# A nanobody against avian phospholipase A2

The target is phospholipase A2 from a bird: MRNLLLAVLLACGNVLQLERMIRAATGRSALLSYSWYGCFCGIGGSGTPVDATDRCCQAHDCCYRRLREGGCSPLITPYRFSSSHGHSACSEYGPGSGSSTGPAPTCLCDTAVASCFASALRSYNNSYRFYLKLKCQGSKLQC

The starting nanobody, numbered sequentially rather than by an antibody scheme: EVQLVESGGGVVQPGGSLRLSCVASRILSDYSLMAWYRQTPGNQRDWLATILSGDNINYADSVKGRFTVSRDNAKNTVYLQMNSLRPEDTALYYCRDVTGDYWGQGTLVTVSS

Computed backbone of the complex, before any changes:
Amino acid sequence: MRNLLLAVLLACGNVLQLERMIRAATGRSALLSYSWYGCFCGIGGSGTPVDATDRCCQAHDCCYRRLREGGCSPLITPYRFSSSHGHSACSEYGPGSGSSTGPAPTCLCDTAVASCFASALRSYNNSYRFYLKLKCQGSKLQC
Amino acid sequence: EVQLVESGGGVVQPGGSLRLSCVASRILSDYSLMAWYRQTPGNQRDWLATILSGDNINYADSVKGRFTVSRDNAKNTVYLQMNSLRPEDTALYYCRDVTGDYWGQGTLVTVSS
Repeated sequence: MRNLLLAVLLACGNVLQLERMIRAATGRSALLSYSWYGCFCGIGGSGTPVDATDRCCQAHDCCYRRLREGGCSPLITPYRFSSSHGHSACSEYGPGSGSSTGPAPTCLCDTAVASCFASALRSYNNSYRFYLKLKCQGSKLQC
Repeated sequence: EVQLVESGGGVVQPGGSLRLSCVASRILSDYSLMAWYRQTPGNQRDWLATILSGDNINYADSVKGRFTVSRDNAKNTVYLQMNSLRPEDTALYYCRDVTGDYWGQGTLVTVSS
């Protein structure tokens, strides 16, 4: 109960930070454009990514998984960032930086996916926007 | 668990260059968030640079323009090219797998006249 309640409360904050990054990089709402895309965008993921945008999501899922394996809780770890001309930069200071100086790892995962989505915009395919996950046969996330 | 082994440290004159290597025991990918730090006696480790992919690299202001980080995933290796070295760059240099919070043993760099 306590861990689930804490995750729900903090996840809303971190989702908003990620949403702002993706909107700055792509001009699109992450909720509407990326929450169900392909096999890896959104919660969970298995099978083979359907395109470049989906590969961005696979990489982000892997980035987060490695943070969780190291004891980090990326969905509840706050961080600070700034955006300029579609590019986001993680603060070297502030919450989420851990015991060492340098940018928060969760923030770095999030800037990477935002940049990846921007690079893949030309191949974004609306046919994959609300993809049927049953079509995502195969292994769970492999990193 | 990831084991990291740094190498390439040594003694160099001011203005010189060194290339550090960090070999990982696990396959590195564009999903592996790798970083370089350094530490002088009595101080905390200072962040220098972080790399996720060739397009996602960040540097501390103190080393921007002088240090370059790169990676070769086929060799499970991350590099730190250090140019225009100064005596204040003398430190023990560490490679870190940031996502899993693994550290190497460090390699000593001494910049002396």

All structures and binding outcomes here are computed, and none has been measured.

## The CDR loops and the target's helices

The first candidate, p.Leu33Gly/p.Asn56Asp/p.Gly100Leu, underperforms the starting design, our initial baseline, by a wide margin in silico. In the baseline, binder Leu33 rests on target Leu108, binder Asn56 lies against target Ala112, and binder Gly100 grazes target Gly70. The candidate cannot be placed reliably, so its contacts are unknown. Removing a hydrophobic side chain and adding a charge beside a nonpolar patch are both plausible costs.

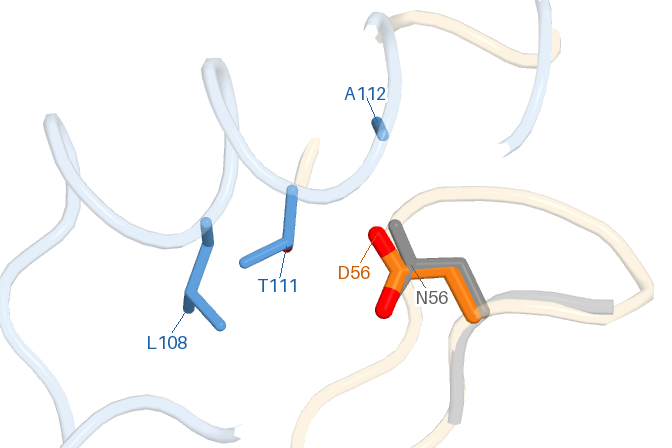
The p.Asn56Asp mutation, laid onto the earlier design's pose near target Leu108, Thr111 and Ala112, with the old side chain gray, the new one orange and target residues blue. Dashes in these pictures mark polar contacts in a single prediction; the discussion ignores those that don't recur across predictions.

Next, p.Tyr31Gln/p.Gly100Thr is expected to hurt. The binder's Tyr31, in CDR1, covers target Ala59, Cys62 and Cys143, a largely nonpolar surface that a flexible, polar glutamine would probably suit less well. Again no dependable pose emerges, and the threonine in CDR3 may share the blame.

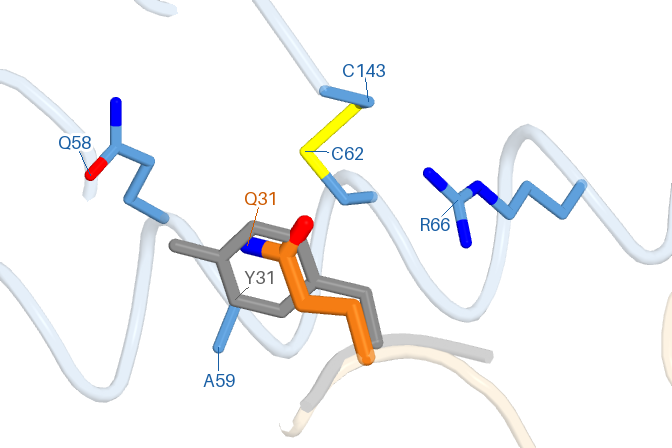
The p.Tyr31Gln mutation beside target Ala59, Cys62 and Cys143.

With p.Tyr31Glu/p.Ser32Thr, the nanobody underperforms badly in silico. Glutamate puts a charge where the ring was, while threonine adds a branch to binder Ser32, which hydrogen-bonds to target Arg66. Either could disturb CDR1, but the placement is too uncertain to say. The starting design remains the baseline.

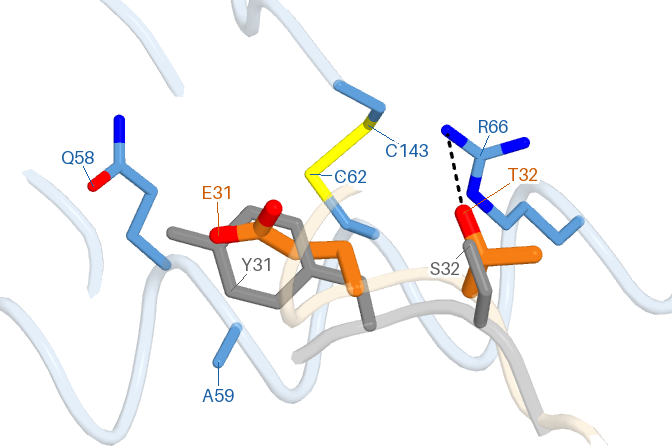
The p.Tyr31Glu/p.Ser32Thr mutations near target Ala59, Cys62, Arg66 and Cys143.

## The surface around target Leu108

The candidate p.Leu33Ile/p.Leu52Met/p.Asn58His outperforms the baseline in silico and replaces it. Binder Ile33 keeps target Leu108 and adds Pro105. In CDR2, Met52 settles on target Leu108, where leucine had only brushed Ala112, and His58 meets target Pro103 and Leu108, where asparagine made little contact.

Elsewhere, binder Tyr31 gains target Cys63, binder Thr50 trades target Leu108 for Pro103, and binder Trp47 loses its backbone hydrogen bond to target Thr101. Fuller coverage of this nonpolar surface is the likely benefit, though no single mutation can take the credit.

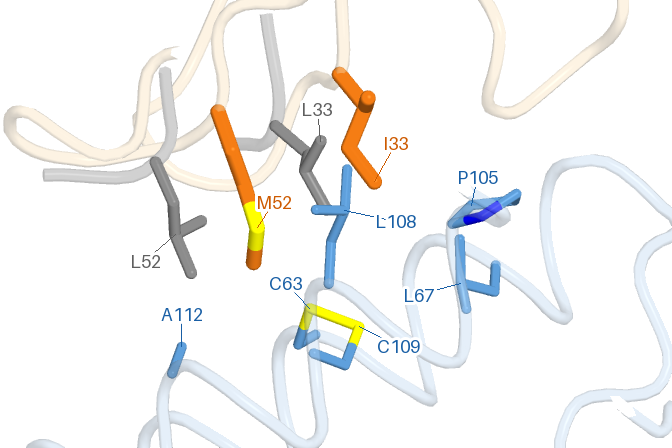
The p.Leu33Ile/p.Leu52Met mutations among target Cys63, Pro105, Leu108 and Ala112.

A large setback is expected from p.Ile33Leu/p.Met52Leu/p.Asn56Leu. Binder Leu33 still touches target Pro105 and Leu108, Leu52 moves from target Leu108 to Cys63, and Leu56 lies on target Ala112. However, binder Thr50 and His58 both leave target Pro103, and binder Tyr31 leaves target Cys63. All the new side chains are hydrophobic, so I suspect their combined shape shifts the fit.

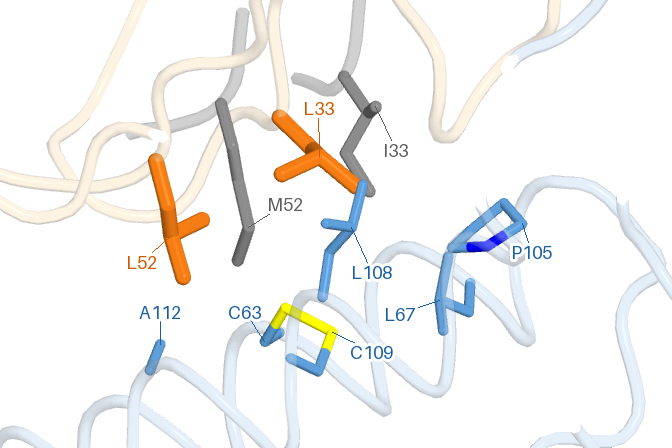
The p.Met52Leu/p.Ile33Leu mutations near target Cys63, Pro105 and Leu108.

The pair p.Thr50Asp/p.Asp97Phe is also expected to hurt severely. Binder position 50 moves from target Pro103 to Leu108, setting a carboxylate against a hydrocarbon side chain, probably at a cost in lost hydration. Binder Met52 slips off target Leu108, and His58 off target Pro103. Neither residue at binder position 97 holds a steady contact, so any effect of the phenylalanine may be indirect.

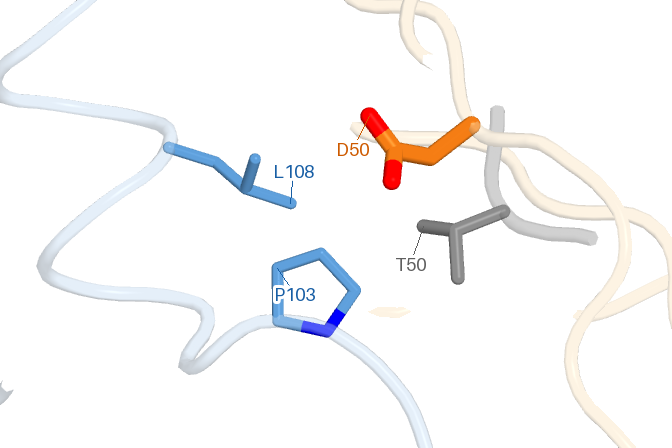
The p.Thr50Asp mutation with target Pro103 and Leu108.

## CDR3 and the flanks of the site

In silico, p.Asp97Glu/p.Thr99Leu underperforms. The longer Glu97 forms a salt bridge with target Arg66, and Leu99 keeps threonine's contacts with target Arg66 and Leu67 while adding Pro105. Binder Asn56 even gains hydrogen bonds to target Thr111 and the Leu108 backbone. Binder Val98 does lose target Pro105, but the contacts don't really account for the result.

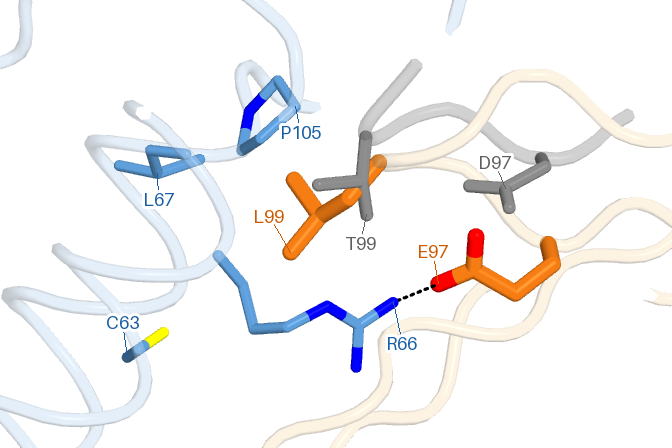
The p.Thr99Leu/p.Asp97Glu mutations beside target Arg66, Leu67 and Pro105.

The candidate p.Tyr31Phe/p.Asn56Tyr is expected to hurt. Binder Tyr31 spans target Ala59, Cys62, Cys63 and Arg66, whereas phenylalanine retains only Ala59. Binder Tyr56 leans on target Ala112, and binder Thr50 and His58 lose target Pro103. The missing hydroxyl may matter for seating the ring, or the bulk at 56 may tilt the whole nanobody.

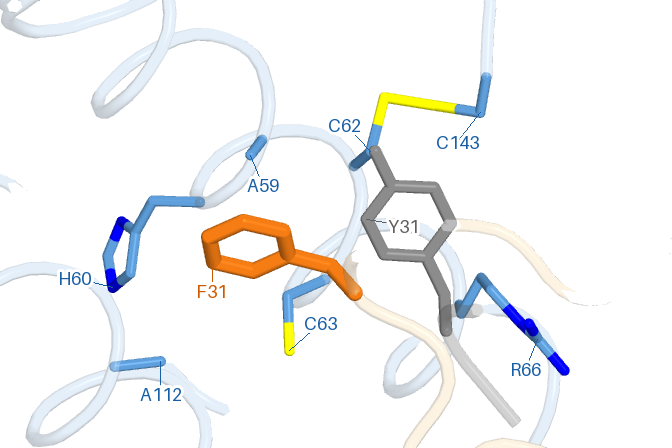
The p.Tyr31Phe mutation with target Ala59, Cys62, Cys63 and Arg66.

Combining p.Met52Glu/p.Asn56Tyr/p.Gly100Leu gives a candidate that underperforms heavily in silico. Binder Glu52 only skims target Leu108, where methionine sat firmly, as one might expect of a charge on a greasy surface. Binder Tyr56 now hydrogen-bonds to target His87, and binder Leu100 meets target Arg66. These additions apparently fail to compensate, as binder Tyr31, Ile33 and Thr50 lose target Cys63, Pro105 and Pro103, respectively.

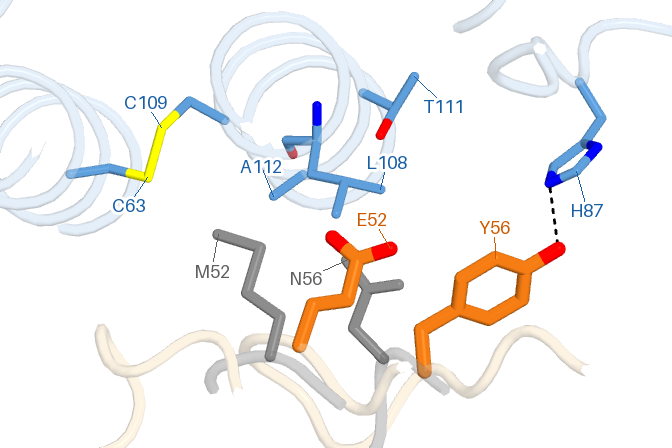
The p.Met52Glu/p.Asn56Tyr mutations near target His87, Leu108, Thr111 and Ala112.

## CDR1 and target Arg66

The mutations p.Arg26Ser/p.Tyr31Trp/p.Met52Glu are expected to hurt a great deal. Serine removes a positive binder charge close to target Arg66, which ought to be welcome. But tryptophan may be too large for the tyrosine's site, and glutamate again replaces the methionine on target Leu108. With no trustworthy pose, these remain guesses.

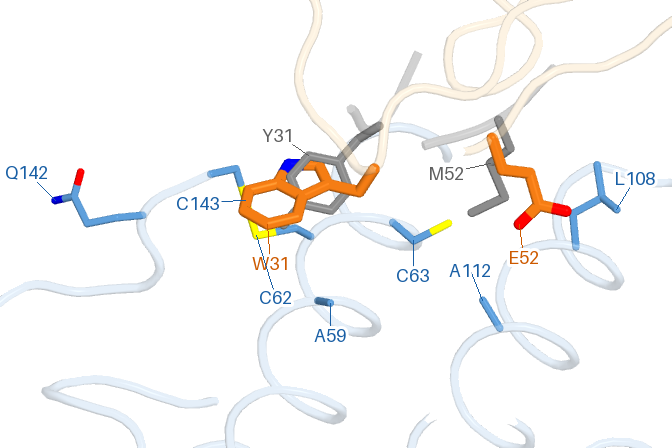
The p.Tyr31Trp/p.Met52Glu mutations near target Ala59, Cys62, Cys63, Leu108 and Cys143.

The pair p.Ser32Asp/p.Gly54Pro is expected to help, and it becomes the baseline. Binder Ser32 had come to make only slight contact with target Arg66, whereas aspartate forms a salt bridge with it. Binder Met52 also gains target Cys63. Position 54 has no lasting contact before or after, though proline could stiffen CDR2. The charge pair is the more visible explanation, but the two mutations are never separated.

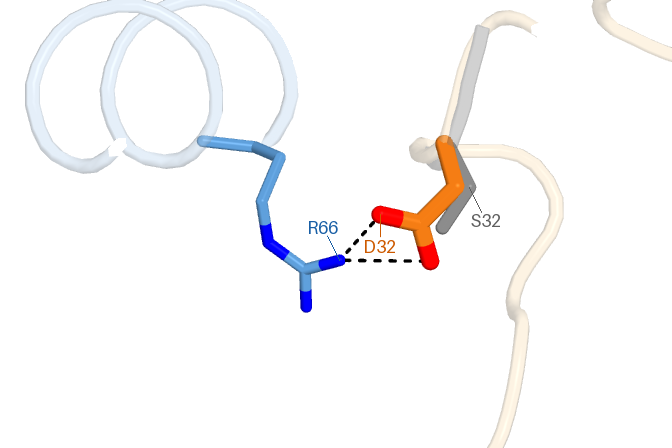
The p.Ser32Asp mutation next to target Arg66.

Against this baseline, p.Arg26Lys/p.Tyr31Ser underperforms sharply in silico. Binder Lys26 leaves a positive charge near target Arg66, just as arginine did. Binder Ser31 touches only that arginine, giving up target Ala59, Cys62 and Cys63, and binder Met52 loses target Cys63 too. Uncovering the surface beneath the ring is the probable cost.

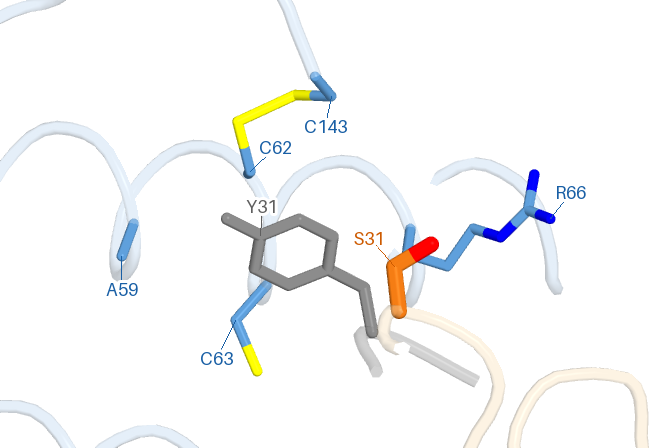
The p.Tyr31Ser mutation with target Ala59, Cys62, Cys63 and Arg66.

## CDR2 and its neighbouring loops

The candidate p.Met52Leu/p.Asn56Ile outperforms the baseline in silico and is carried forward. Binder Leu52 preserves methionine's contacts with target Cys63 and Leu108, while Ile56 sits on target Leu108 and Ala112, which asparagine scarcely reached. Binder His58 gains contact with target Cys90, including a hydrogen bond to its backbone, although binder Val98 loosens from target Pro105.

Leu52 also appeared in a much poorer candidate, alongside Leu33 and Leu56 and before Asp32 and Pro54 arrived. Its value therefore seems to depend on its neighbours, and isoleucine's branching may suit this patch better than leucine's.

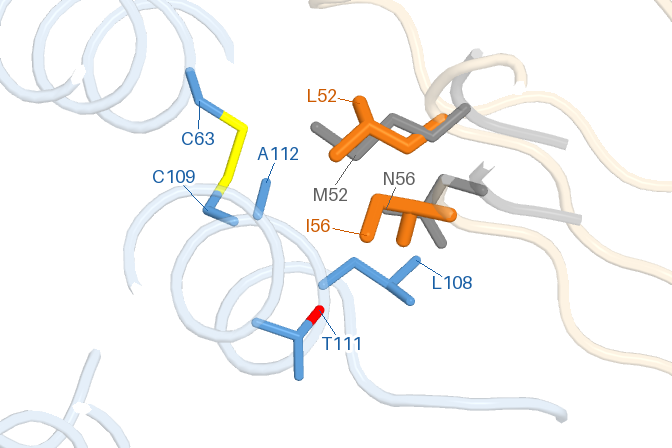
The p.Met52Leu/p.Asn56Ile mutations against target Cys63, Leu108 and Ala112.

Introducing p.Tyr31Leu/p.Asp32Glu/p.Val98Met is expected to hurt. Binder Leu31 keeps target Cys62 and Arg66 but misses Ala59, Cys63 and Cys143, all of which tyrosine covers. Binder Glu32 maintains the salt bridge to target Arg66, and Met98 reaches target Pro105 better than valine. However, binder Asp97, which by now also pairs with that arginine, loses its bridge. The smaller footprint at 31 and the lost charge pair could each contribute.

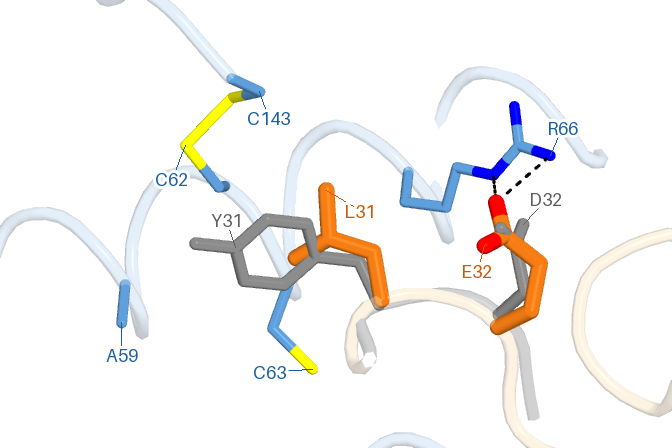
The p.Tyr31Leu/p.Asp32Glu mutations near target Ala59, Cys62, Cys63, Arg66 and Cys143.

With p.Thr50Asn/p.His58Ile/p.Thr99Ser, the design underperforms by a long way in silico, and its position on the target becomes uncertain. In the baseline, binder Thr50 and His58 share target Pro103, and binder Thr99 lies on target Arg66 and Leu67. Isoleucine cannot reproduce histidine's hydrogen bond to the target's Cys90 backbone, and both threonine replacements drop a methyl group, so several contacts may weaken together.

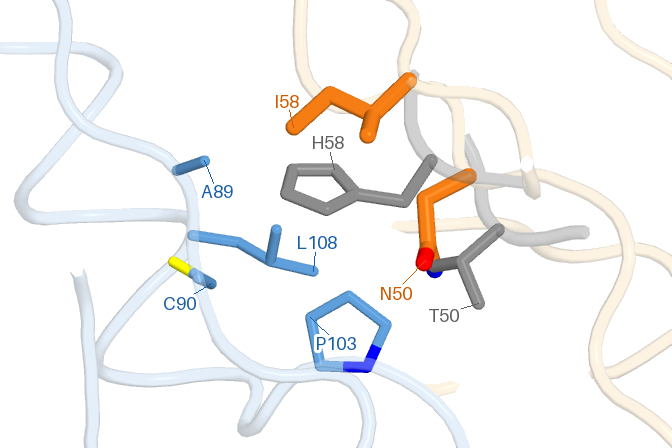
The p.His58Ile/p.Thr50Asn mutations beside target Ala89, Cys90, Pro103 and Leu108.

The candidate p.Tyr59Val/p.Val98Leu is expected to hurt. Binder position 59 has no stable target contact with either residue, and Leu98 skims target Pro105 as lightly as valine does. The losses lie elsewhere: binder Tyr37's hydrogen bond to the target's Thr101 backbone, and binder Asp97's salt bridge with target Arg66. The mutations may alter how those residues are held.

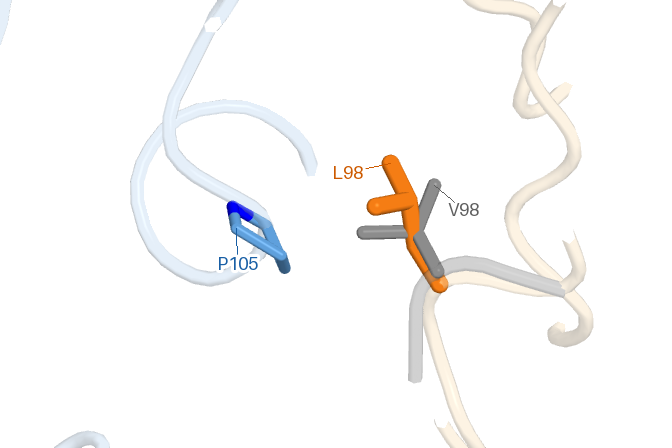
The p.Val98Leu mutation near target Pro105.

## What the target wants

The best design overall is the baseline established by p.Met52Leu/p.Asn56Ile: EVQLVESGGGVVQPGGSLRLSCVASRILSDYDIMAWYRQTPGNQRDWLATILSPDIIHYADSVKGRFTVSRDNAKNTVYLQMNSLRPEDTALYYCRDVTGDYWGQGTLVTVSS

It carries p.Ser32Asp/p.Leu33Ile/p.Gly54Pro/p.Asn56Ile/p.Asn58His relative to the start, with position 52 back at leucine. It far outperforms the starting nanobody in silico, and its interface is predicted with confidence.

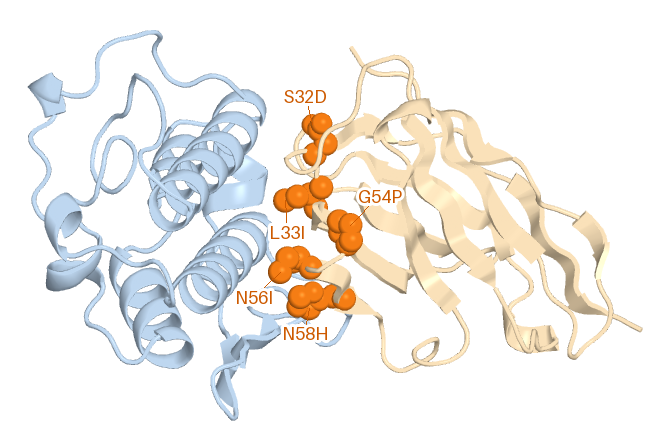
The final complex, with the target pale blue, the binder pale orange and side chains that differ from the start as orange spheres.

The predictions favor tyrosine at binder position 31, spread over target Ala59, Cys62, Cys63, Arg66 and Cys143. Every candidate replacing it underperforms, though always in company with other mutations. Next to it, they favor short acidic side chains, binder Asp32 and Asp97, paired with target Arg66, with binder Thr99 against target Arg66 and Leu67.

Around target Leu108, the modelled preference is for medium-sized aliphatic residues, namely binder Ile33, Leu52 and Ile56, which also reach target Pro105, Cys63 and Ala112, respectively. Binder His58 offers a ring for target Pro103 and a hydrogen bond for the target's Cys90 backbone. Binder Thr50 and the framework residues Tyr37 and Trp47 hold the target loop from Thr101 to Pro103.

The predictions argue against acidic residues at binder positions 50, 52 and 56, tyrosine at 56, and larger side chains at 97 to 100, although all were tried only in combinations. Like charges remain between binder Arg26 and target Arg66, and between binder Asp61 and target Glu92, and whether removing them alone would help is untested. Above all, the predictions favor mutations that add contact while leaving Tyr31 seated and the target's Pro103 covered.